Target, the medium subunit of a dehydratase from Fictibacillus: MDDHKAVFVPIISQKVSSSISLKEMCAGLEEEGVPYRISAEPQEHSSSLPISILIKGNQFMIFHEKLPEGQSYLNGTAGLERWGGKNAARLVKGLPLCLE

Starting binder, a nanobody (VHH) of 125 residues: QVQLQESGGGLVQAGGSLRLSCTTSGFTSSRTLRSWFRQAPGEEREFVGAIGRRSDDTDYADSVEGRFTISRDNAKNTFYLQMNSLKTEDTAVYYCARIYHKRDDSGTLNVTLVWGQGTQVTVSS

Predicted complex (target, then binder):
């Protein structure tokens, strides 16, 4: 763990109207016990965790730091927010995605 | 082509019971997450509950826990919402939904819900 960075999943939620429920996304992360922080814009190097979430329009995107810049690991749509939060947390823990 | 269709909605008195059905077709996996949502007039669509890989792998919104039960019959490609002890606050259009996912050429997993058309449930006092 990076001793100089806090442990949380960044959730970037731009202010433009979105059909993605932030409340449900957070519920998914909380169910798995993984802390998160919400911001309007990305904060470079603010978290030691390799997973981040971007909410934009009618989609959310889950990124992993090992992937090429701009490439998401997983994209999901409205209605999947809780499932998405749960699976972001599972990625943090190194667990398989819960697709079923 | 994947499709979902709800049935079983209607008018019921408070304290009563109703069972909704969701028949699915075109899915390649019998194990993807199945869920129920509802939407009252003027409100956002609300999660009701879901059933996962195992029949006891269920999750419910606090407002319906203990009163509603999700189950499935894979042989009939159908899953259900049993609604007991209904309250006027349960009046809504109920939607079934099921996860569909596909990995694209870049390796990104694209996940969506496929929705039914909705069925009206009205609980009268």
């Amino acid at each position: 763990m990076d001793d100089h960075k806090a442990v949380f999943v960044p959730i970037i939620s731009q202010k433009v109207s979105s059909s993605i429920s932030l409340k449900e996304m957070c519920a998914g992360l909380e169910e798995e016990g993984v802390p998160y922080r919400i911001s309007a814009e990305p904060q470079e190097h603010s978290s030691s965790l390799p997973i981040s979430i971007l909410i934009k329009g009618n989609q959310f995107m889950i990124f992993h730091e090992k992937l090429p810049e701009g490439q998401s690991y997983l994209n999901g749509t409205a209605g999947l927010e809780r499932w998405g939060g749960k699976n972001a947390a599972r990625l943090v823990k190194g667990l398989p995605l819960c697709l079923e | 082509q994947v499709q979902l269709q709800e049935s079983g909605g209607g008018l019921v008195q408070a304290g009563g019971s109703l069972r909704l059905s969701c028949t699915t077709s075109g899915f390649t996996s019998s194990r993807t997450l199945r869920s129920w949502f509802r939407q009252a007039p003027g409100e956002e669509r609300e999660f009701v509950g879901a059933i996962g890989r195992r029949s006891d792998d269920t999750d419910y919104a606090d407002s319906v826990e203990g009163r509603f039960t999700i189950s499935r019959d894979n042989a009939k490609n159908t899953f259900y919402l049993q609604m007991n002890s209904l309250k006027t606050e349960d009046t809504a259009v109920y939607y079934c939904a099921r996860i569909y996912h596909k990995r694209d050429d870049s390796g990104t997993l694209n996940v969506t819900l496929v929705w039914g058309q909705g069925t009206q449930v009205t609980v009268s006092s």

Residues are numbered sequentially along each chain, not by an antibody scheme. All structures and binding effects are model predictions, and experiments might show otherwise.

The site centres on the target strand Y73–G76 and its flanking loops. In the starting complex, the binder's CDR3 runs along this strand, with backbone hydrogen bonds from L109 and V111, and places nonpolar side chains against target L74, L80 and W83. CDR1 lies near the target's C-terminal L99 and E100, while CDR2 reaches E100 and the helix residue R82. Each variant is made from, and compared with, the best design so far, termed the parent sequence.

## Variant 1: L33T, N110Y

Binder L33 in CDR1 grazes target W83, L99 and E100, and N110 in CDR3 hydrogen-bonds to target N75. The predicted effect is negative, and neither mutation is kept. The complex cannot be modelled reliably, so the cost of a smaller, more polar residue at 33 cannot be separated from that of a ring at 110.

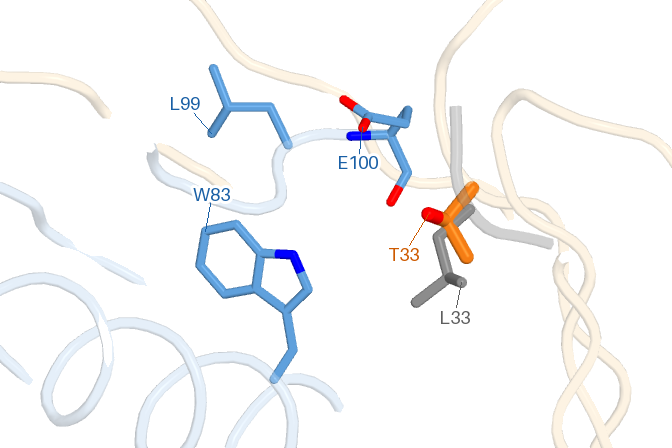
L33T near target W83, L99 and E100, with the old side chain gray, the new one orange and target residues blue. Here and below, any dashes link polar atoms that lie close in one sampled model; the discussion ignores those that don't recur across predictions.

## Variant 2: I99Y, T108L

In CDR3, I99 rests against target L80 and W83, while T108 contacts target L74 and hydrogen-bonds to the S72 backbone. This variant is expected to be a far weaker binder and is discarded. Its placement is uncertain. Tyrosine may crowd the nonpolar patch, and leucine has no hydroxyl to offer S72.

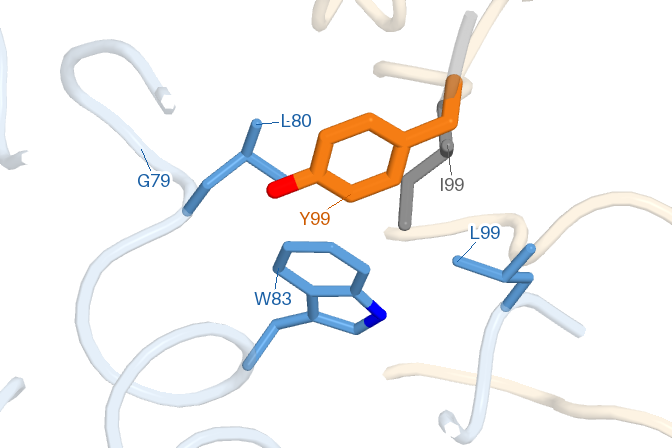
I99Y, laid onto the earlier design's pose, with target G79, L80, W83 and L99.

## Variant 3: T32W, D59Y, T112Q

Binder T32 lightly contacts target L99 and E100. D59 in CDR2 forms a salt bridge with target R82 near the like-charged E31, and T112 in CDR3 hydrogen-bonds to target T77. The variant is about equal by the score, and the parent sequence stands.

W32 lies against target L99 and bonds to its backbone, and Y59 meets target E31, R82 and K86, but Q112 makes little contact. The added packing may offset the lost salt bridge and T77 bond.

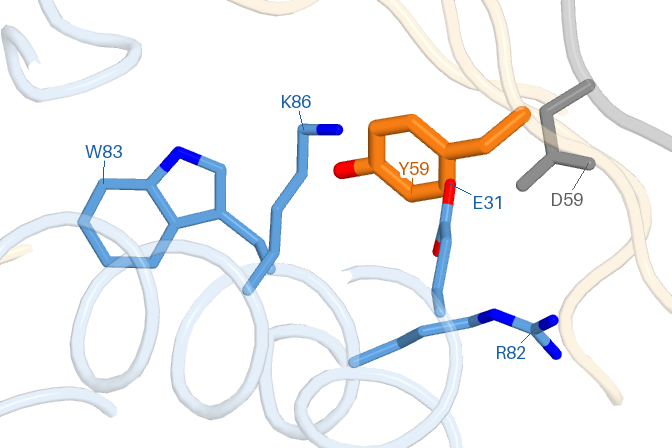
D59Y with target E31, R82, W83 and K86.

## Variant 4: S106T, L113W

In CDR3, S106 makes a backbone hydrogen bond to target Q71, and L113 covers target G79 and L80. The predicted effect is strongly negative, so both mutations are dropped. No dependable complex emerges, but tryptophan is plausibly too large to sit so close to the target loop.

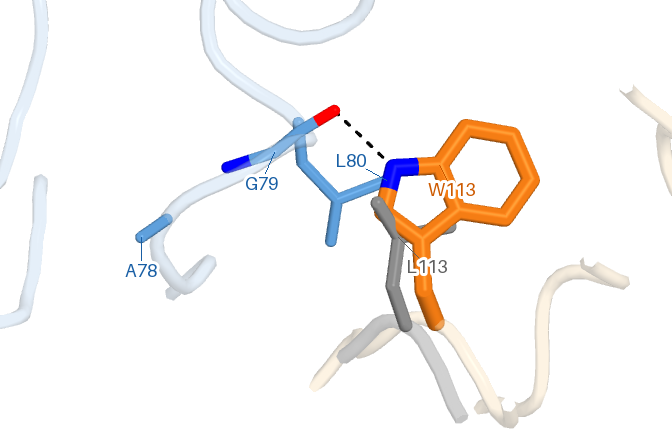
L113W with target A78, G79 and L80.

## Variant 5: R53Y, T108L, L109V

R53 in CDR2 lies against target E100, and binder T108 bonds to target S72. Binder L109 pairs with the backbone of target Y73 and N75 and contacts L99. The variant is far inferior by the score and is not retained. Its contacts are unresolved. It shares T108L with variant 2, which casts suspicion on losing that hydroxyl without isolating the effect.

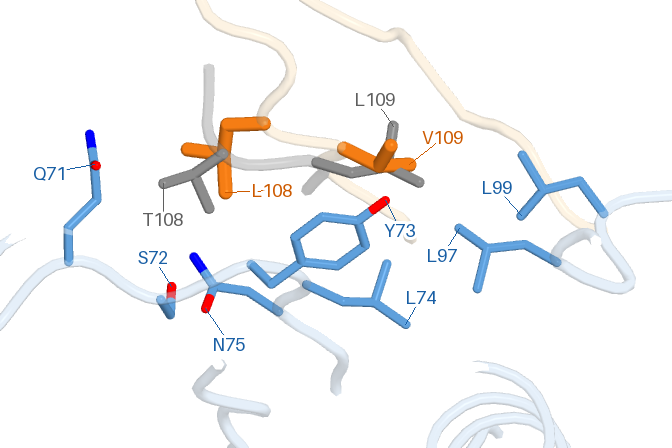
L109V and T108L with target Q71–N75, L97 and L99.

## Variant 6: V111R, T112H

Binder V111 sits among target L74, L80 and W83, with backbone bonds to N75 and T77, and its neighbour T112 also bonds to T77. A weaker binder is expected, and the parent sequence is unchanged. The model gives no trustworthy placement, although burying arginine's charge among nonpolar residues is a likely cost.

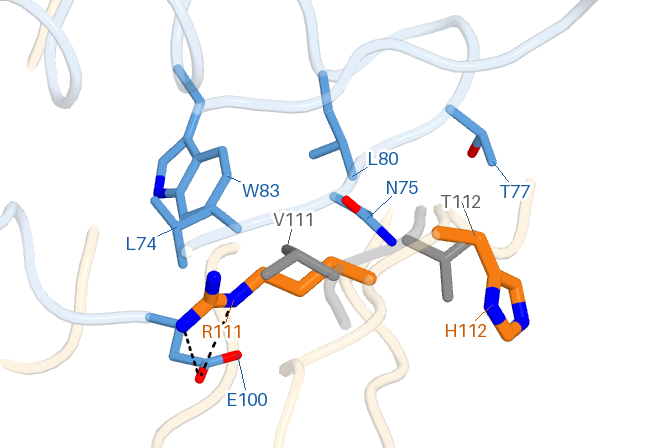
V111R and T112H with target L74, N75, T77, L80, W83 and E100.

## Variant 7: R31N, D57R

R31 in CDR1 leans on target E100, which D57 in CDR2 only brushes. The predicted effect is roughly neutral, and the mutations are not adopted. N31 keeps a marginal contact with E100, and R57 has no persistent partner, suggesting that neither position contributes much in this parent sequence.

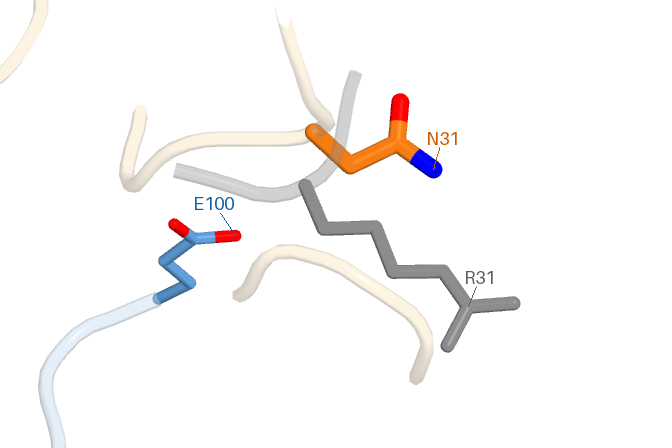
R31N with target E100.

## Variant 8: I99F, V111I, L113F

Binder I99, V111 and L113 all contact target L80, and the first two also meet W83. By the score this variant is far inferior, and it is set aside. No reliable structure is available, but enlarging three neighbouring side chains at once may overfill the space, even though all remain nonpolar.

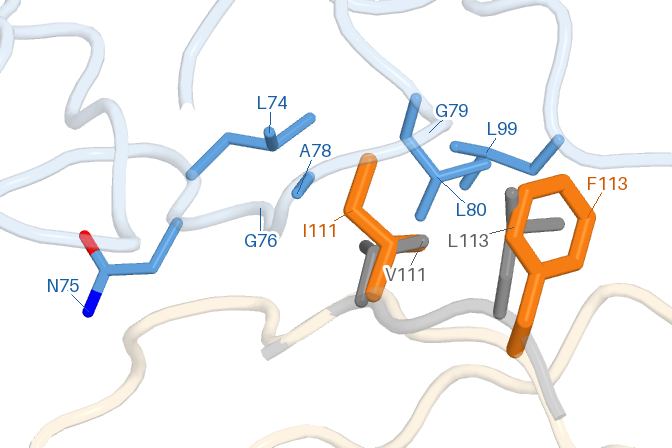
V111I and L113F with target L74–G76, A78–L80 and L99.

## Variant 9: T32H, N110H

Binder T32 sits at the fringe of target L99 and E100, and N110 hydrogen-bonds to target N75. The predicted effect is positive, and this variant becomes the parent sequence.

H32 only skims E100, and H110 only skims N75. Elsewhere, binder L33 settles against target W83, while T108 loses its contact with target L74. These changes do not clearly explain the gain.

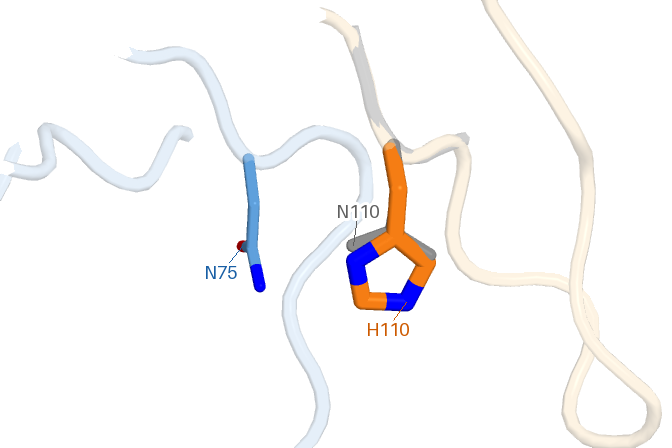
N110H with target N75.

## Variant 10: S106L, L113I

Binder S106 bonds through its backbone to target Q71, and L113 lies over target G79 and L80. The variant is expected to be a weaker binder and is not carried forward.

L106 preserves the Q71 bond, whereas I113 retains only L80. Binder V111 and T112 both lose hydrogen bonds to target T77, although other contacts appear, including a bond from binder E44 to target S21. Isoleucine branches nearer the backbone than leucine and may displace this end of CDR3.

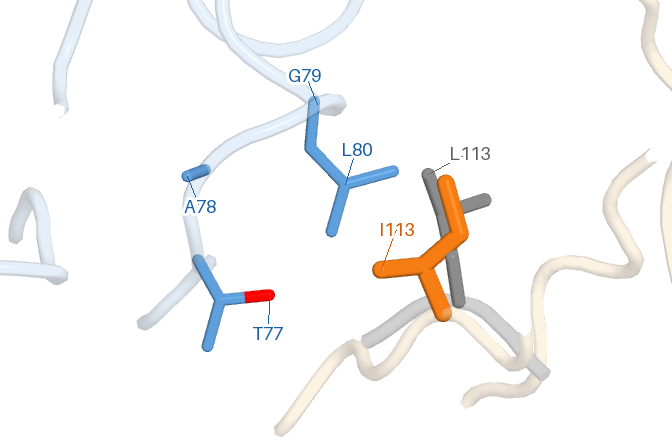
L113I with target T77, A78, G79 and L80.

## Variant 11: D59E, L109D

Binder D59 pairs with target R82, and the side chain of binder L109 contacts target L74 and L99. The predicted effect is negative, leaving the parent sequence in place.

E59 keeps the salt bridge but now presses against the like-charged target E31. D109 keeps its backbone bonds and the L74 contact but loses L99. Charge repulsion at 59 and a carboxylate in nonpolar surroundings at 109 could both contribute.

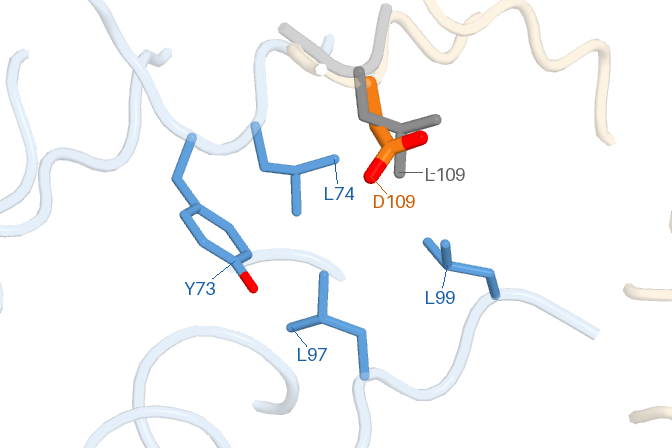
L109D with target Y73, L74, L97 and L99.

## Variant 12: H32Y, T108M, L113I

Binder H32 has a slight contact with target E100, T108 bonds to the target S72 backbone, and L113 covers target G79 and L80. A much weaker binder is expected, and all three mutations are dropped. The bound arrangement is uncertain. L113I recurs from variant 10, and removing the T108 hydroxyl may add to its apparent cost.

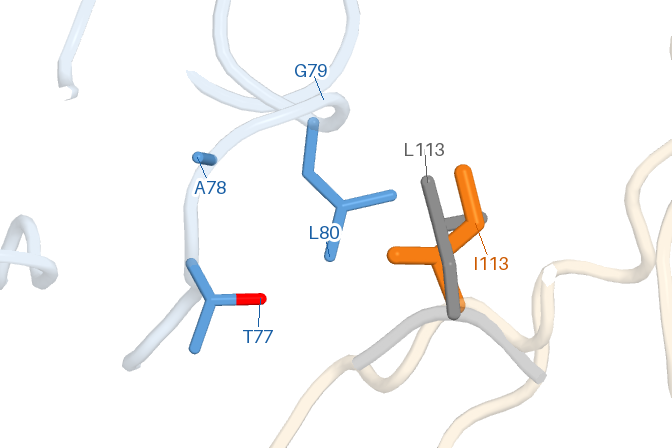
L113I with the target loop T77–L80.

## Variant 13: H32N, L109Q

Binder H32 is peripheral, near target E100, whereas L109 contacts target L74 and L99. The variant is inferior by the score and is not kept.

N32 remains peripheral. Q109 maintains the strand pairing and L74 contact but loses L99, as aspartate did. Because glutamine is neutral, the two results suggest that polarity at 109, and not only charge, is unfavorable, though neither mutation is tested alone.

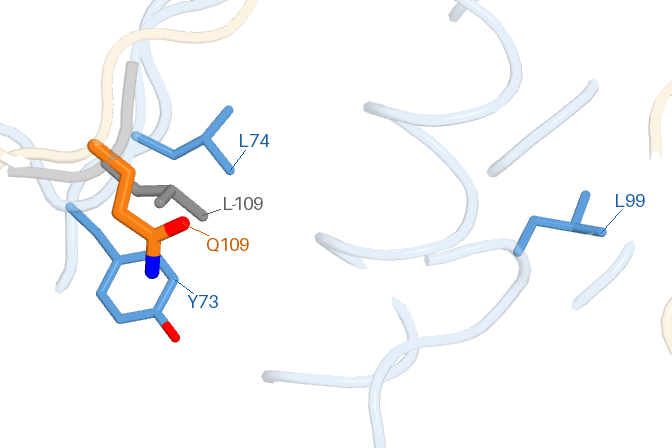
L109Q with target Y73, L74 and L99.

## Variant 14: L33H, L109F

Binder L33 rests on target W83, and L109 on target L74 and L99. This variant is expected to be a stronger binder and replaces the parent sequence.

H33 still contacts W83. F109 keeps the backbone bonds and both side-chain contacts while adding target Y73 and L97. The broader nonpolar contact is a plausible source of the gain, but H33 may share in it.

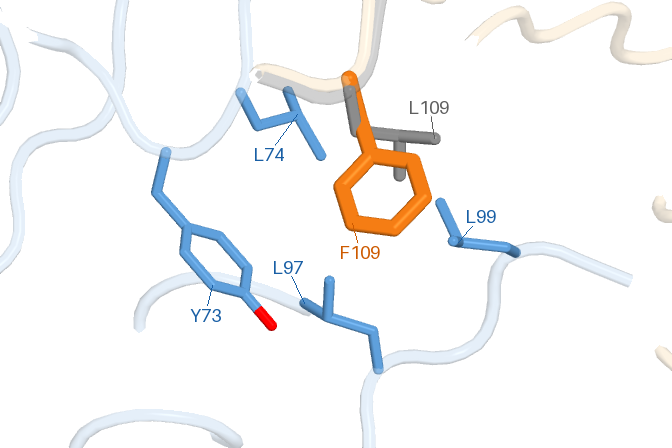
L109F with target Y73, L74, L97 and L99.

## Variant 15: H33L, H101L

Binder H33, here returned to leucine, contacts target W83, and H101 in CDR3 contacts target L99. The predicted effect is negative, so both histidines stay.

Each leucine keeps the same partner, but binder F109 loses target L97. The contacts explain little beyond this indirect loss, and extra hydrophobicity at this pair of positions appears not to help.

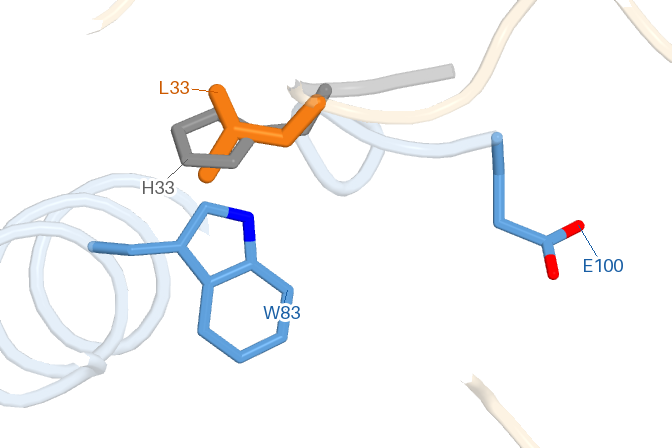
H33L with target W83 and E100.

## Variant 16: H101Y, F109L, V111H

Binder H101 contacts target L99, F109 spans target Y73, L74, L97 and L99, and V111 sits among target L74, L80 and W83. The variant is superior by the score and becomes the parent sequence.

Y101 has no lasting target contact, and L109 keeps only L74 besides its backbone bonds. H111 retains its backbone pairing and W83, and adds a hydrogen bond to the target N75 backbone. Target E100 gains a salt bridge with binder R31 and a backbone bond with H32, while binder H33 leaves W83. The new polar contacts may outweigh the lost packing, but no single mutation can be credited.

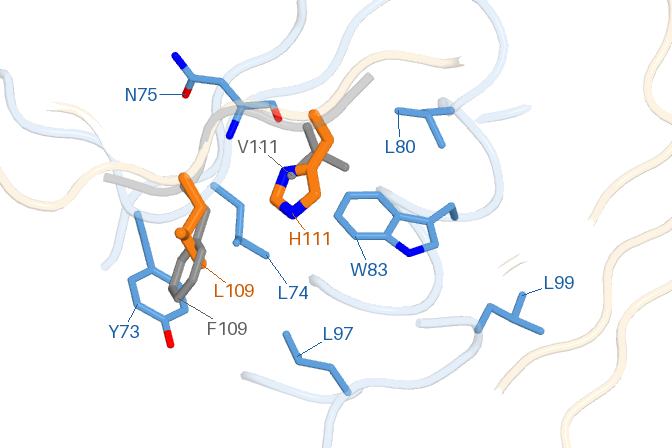
V111H and F109L with target Y73–N75, L80, W83, L97 and L99.

## Variant 17: R31G, D57S, H110N

Binder R31 forms the salt bridge with target E100. D57 now lies against target C98 and L99 and bonds to the L99 backbone, and H110 rests on target N75. The predicted effect is strongly negative, and the parent sequence is retained.

N110 recovers its hydrogen bond to N75, but G31 and S57 disengage. Binder H32 and H33 also lose their bonds to the backbone of target E100 and L99. Changes at 31 and 57 are tolerated in variant 7, so these positions probably matter more once the target's C-terminus is closely held, although H110N may also contribute.

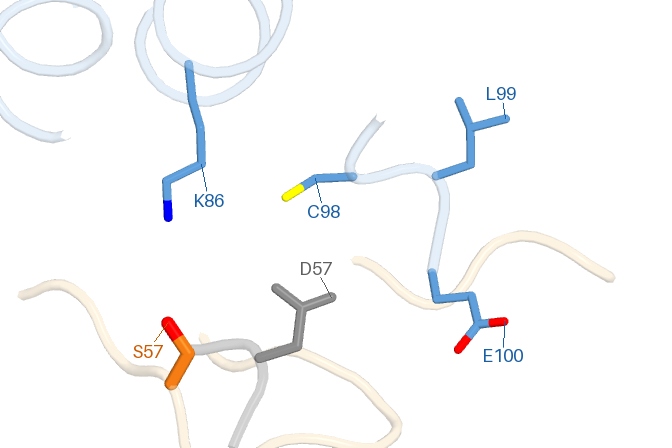
D57S with target K86, C98, L99 and E100.

## Final design and target preferences

The best design is variant 16, which carries T32H, L33H, H101Y, N110H and V111H and is expected to be a far stronger binder than the starting nanobody.

Final binder: QVQLQESGGGLVQAGGSLRLSCTTSGFTSSRHHRSWFRQAPGEEREFVGAIGRRSDDTDYADSVEGRFTISRDNAKNTFYLQMNSLKTEDTAVYYCARIYYKRDDSGTLHHTLVWGQGTQVTVSS

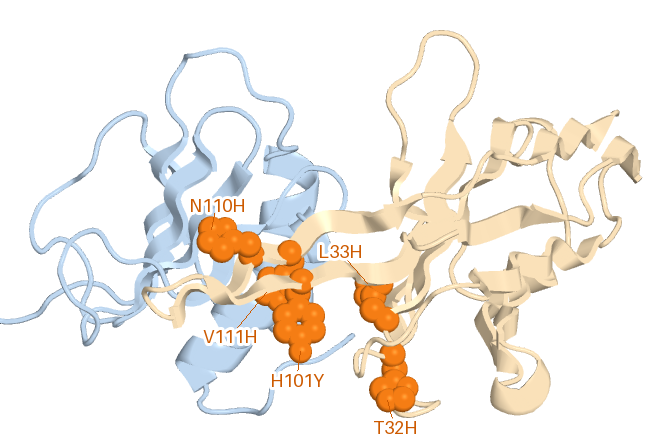
The final complex, with the target pale blue, the binder pale orange and side chains that differ from the start as orange spheres.

The predictions favor a CDR3 that pairs with the backbone of target Y73, N75 and T77 through binder positions 109 and 111. Position 109 suits leucine or phenylalanine. At 111, the best design has a histidine that both contacts target W83 and bonds to the N75 backbone. Around this segment, binder I99 and L113 supply medium-sized aliphatic side chains for target L80, T108 offers a hydroxyl to target S72, and framework F37 and W115 cover target G79.

They also favor a polar hold on the target's C-terminus, with a positive charge at binder 31 for E100 and hydrogen bonds from binder H32, H33, R53 and D57 to the backbone of L99 and E100. Binder D59 adds a salt bridge to target R82, although a variant with tyrosine there fares about equally.

The predictions disfavor variants with aromatic residues at binder 99 or 113, isoleucine at 113, nonpolar replacements at 108, aspartate or glutamine at 109, arginine at 111, or small residues at 31 and 57 once the C-terminus is engaged. Every variant combines mutations, so each of these preferences is an inference.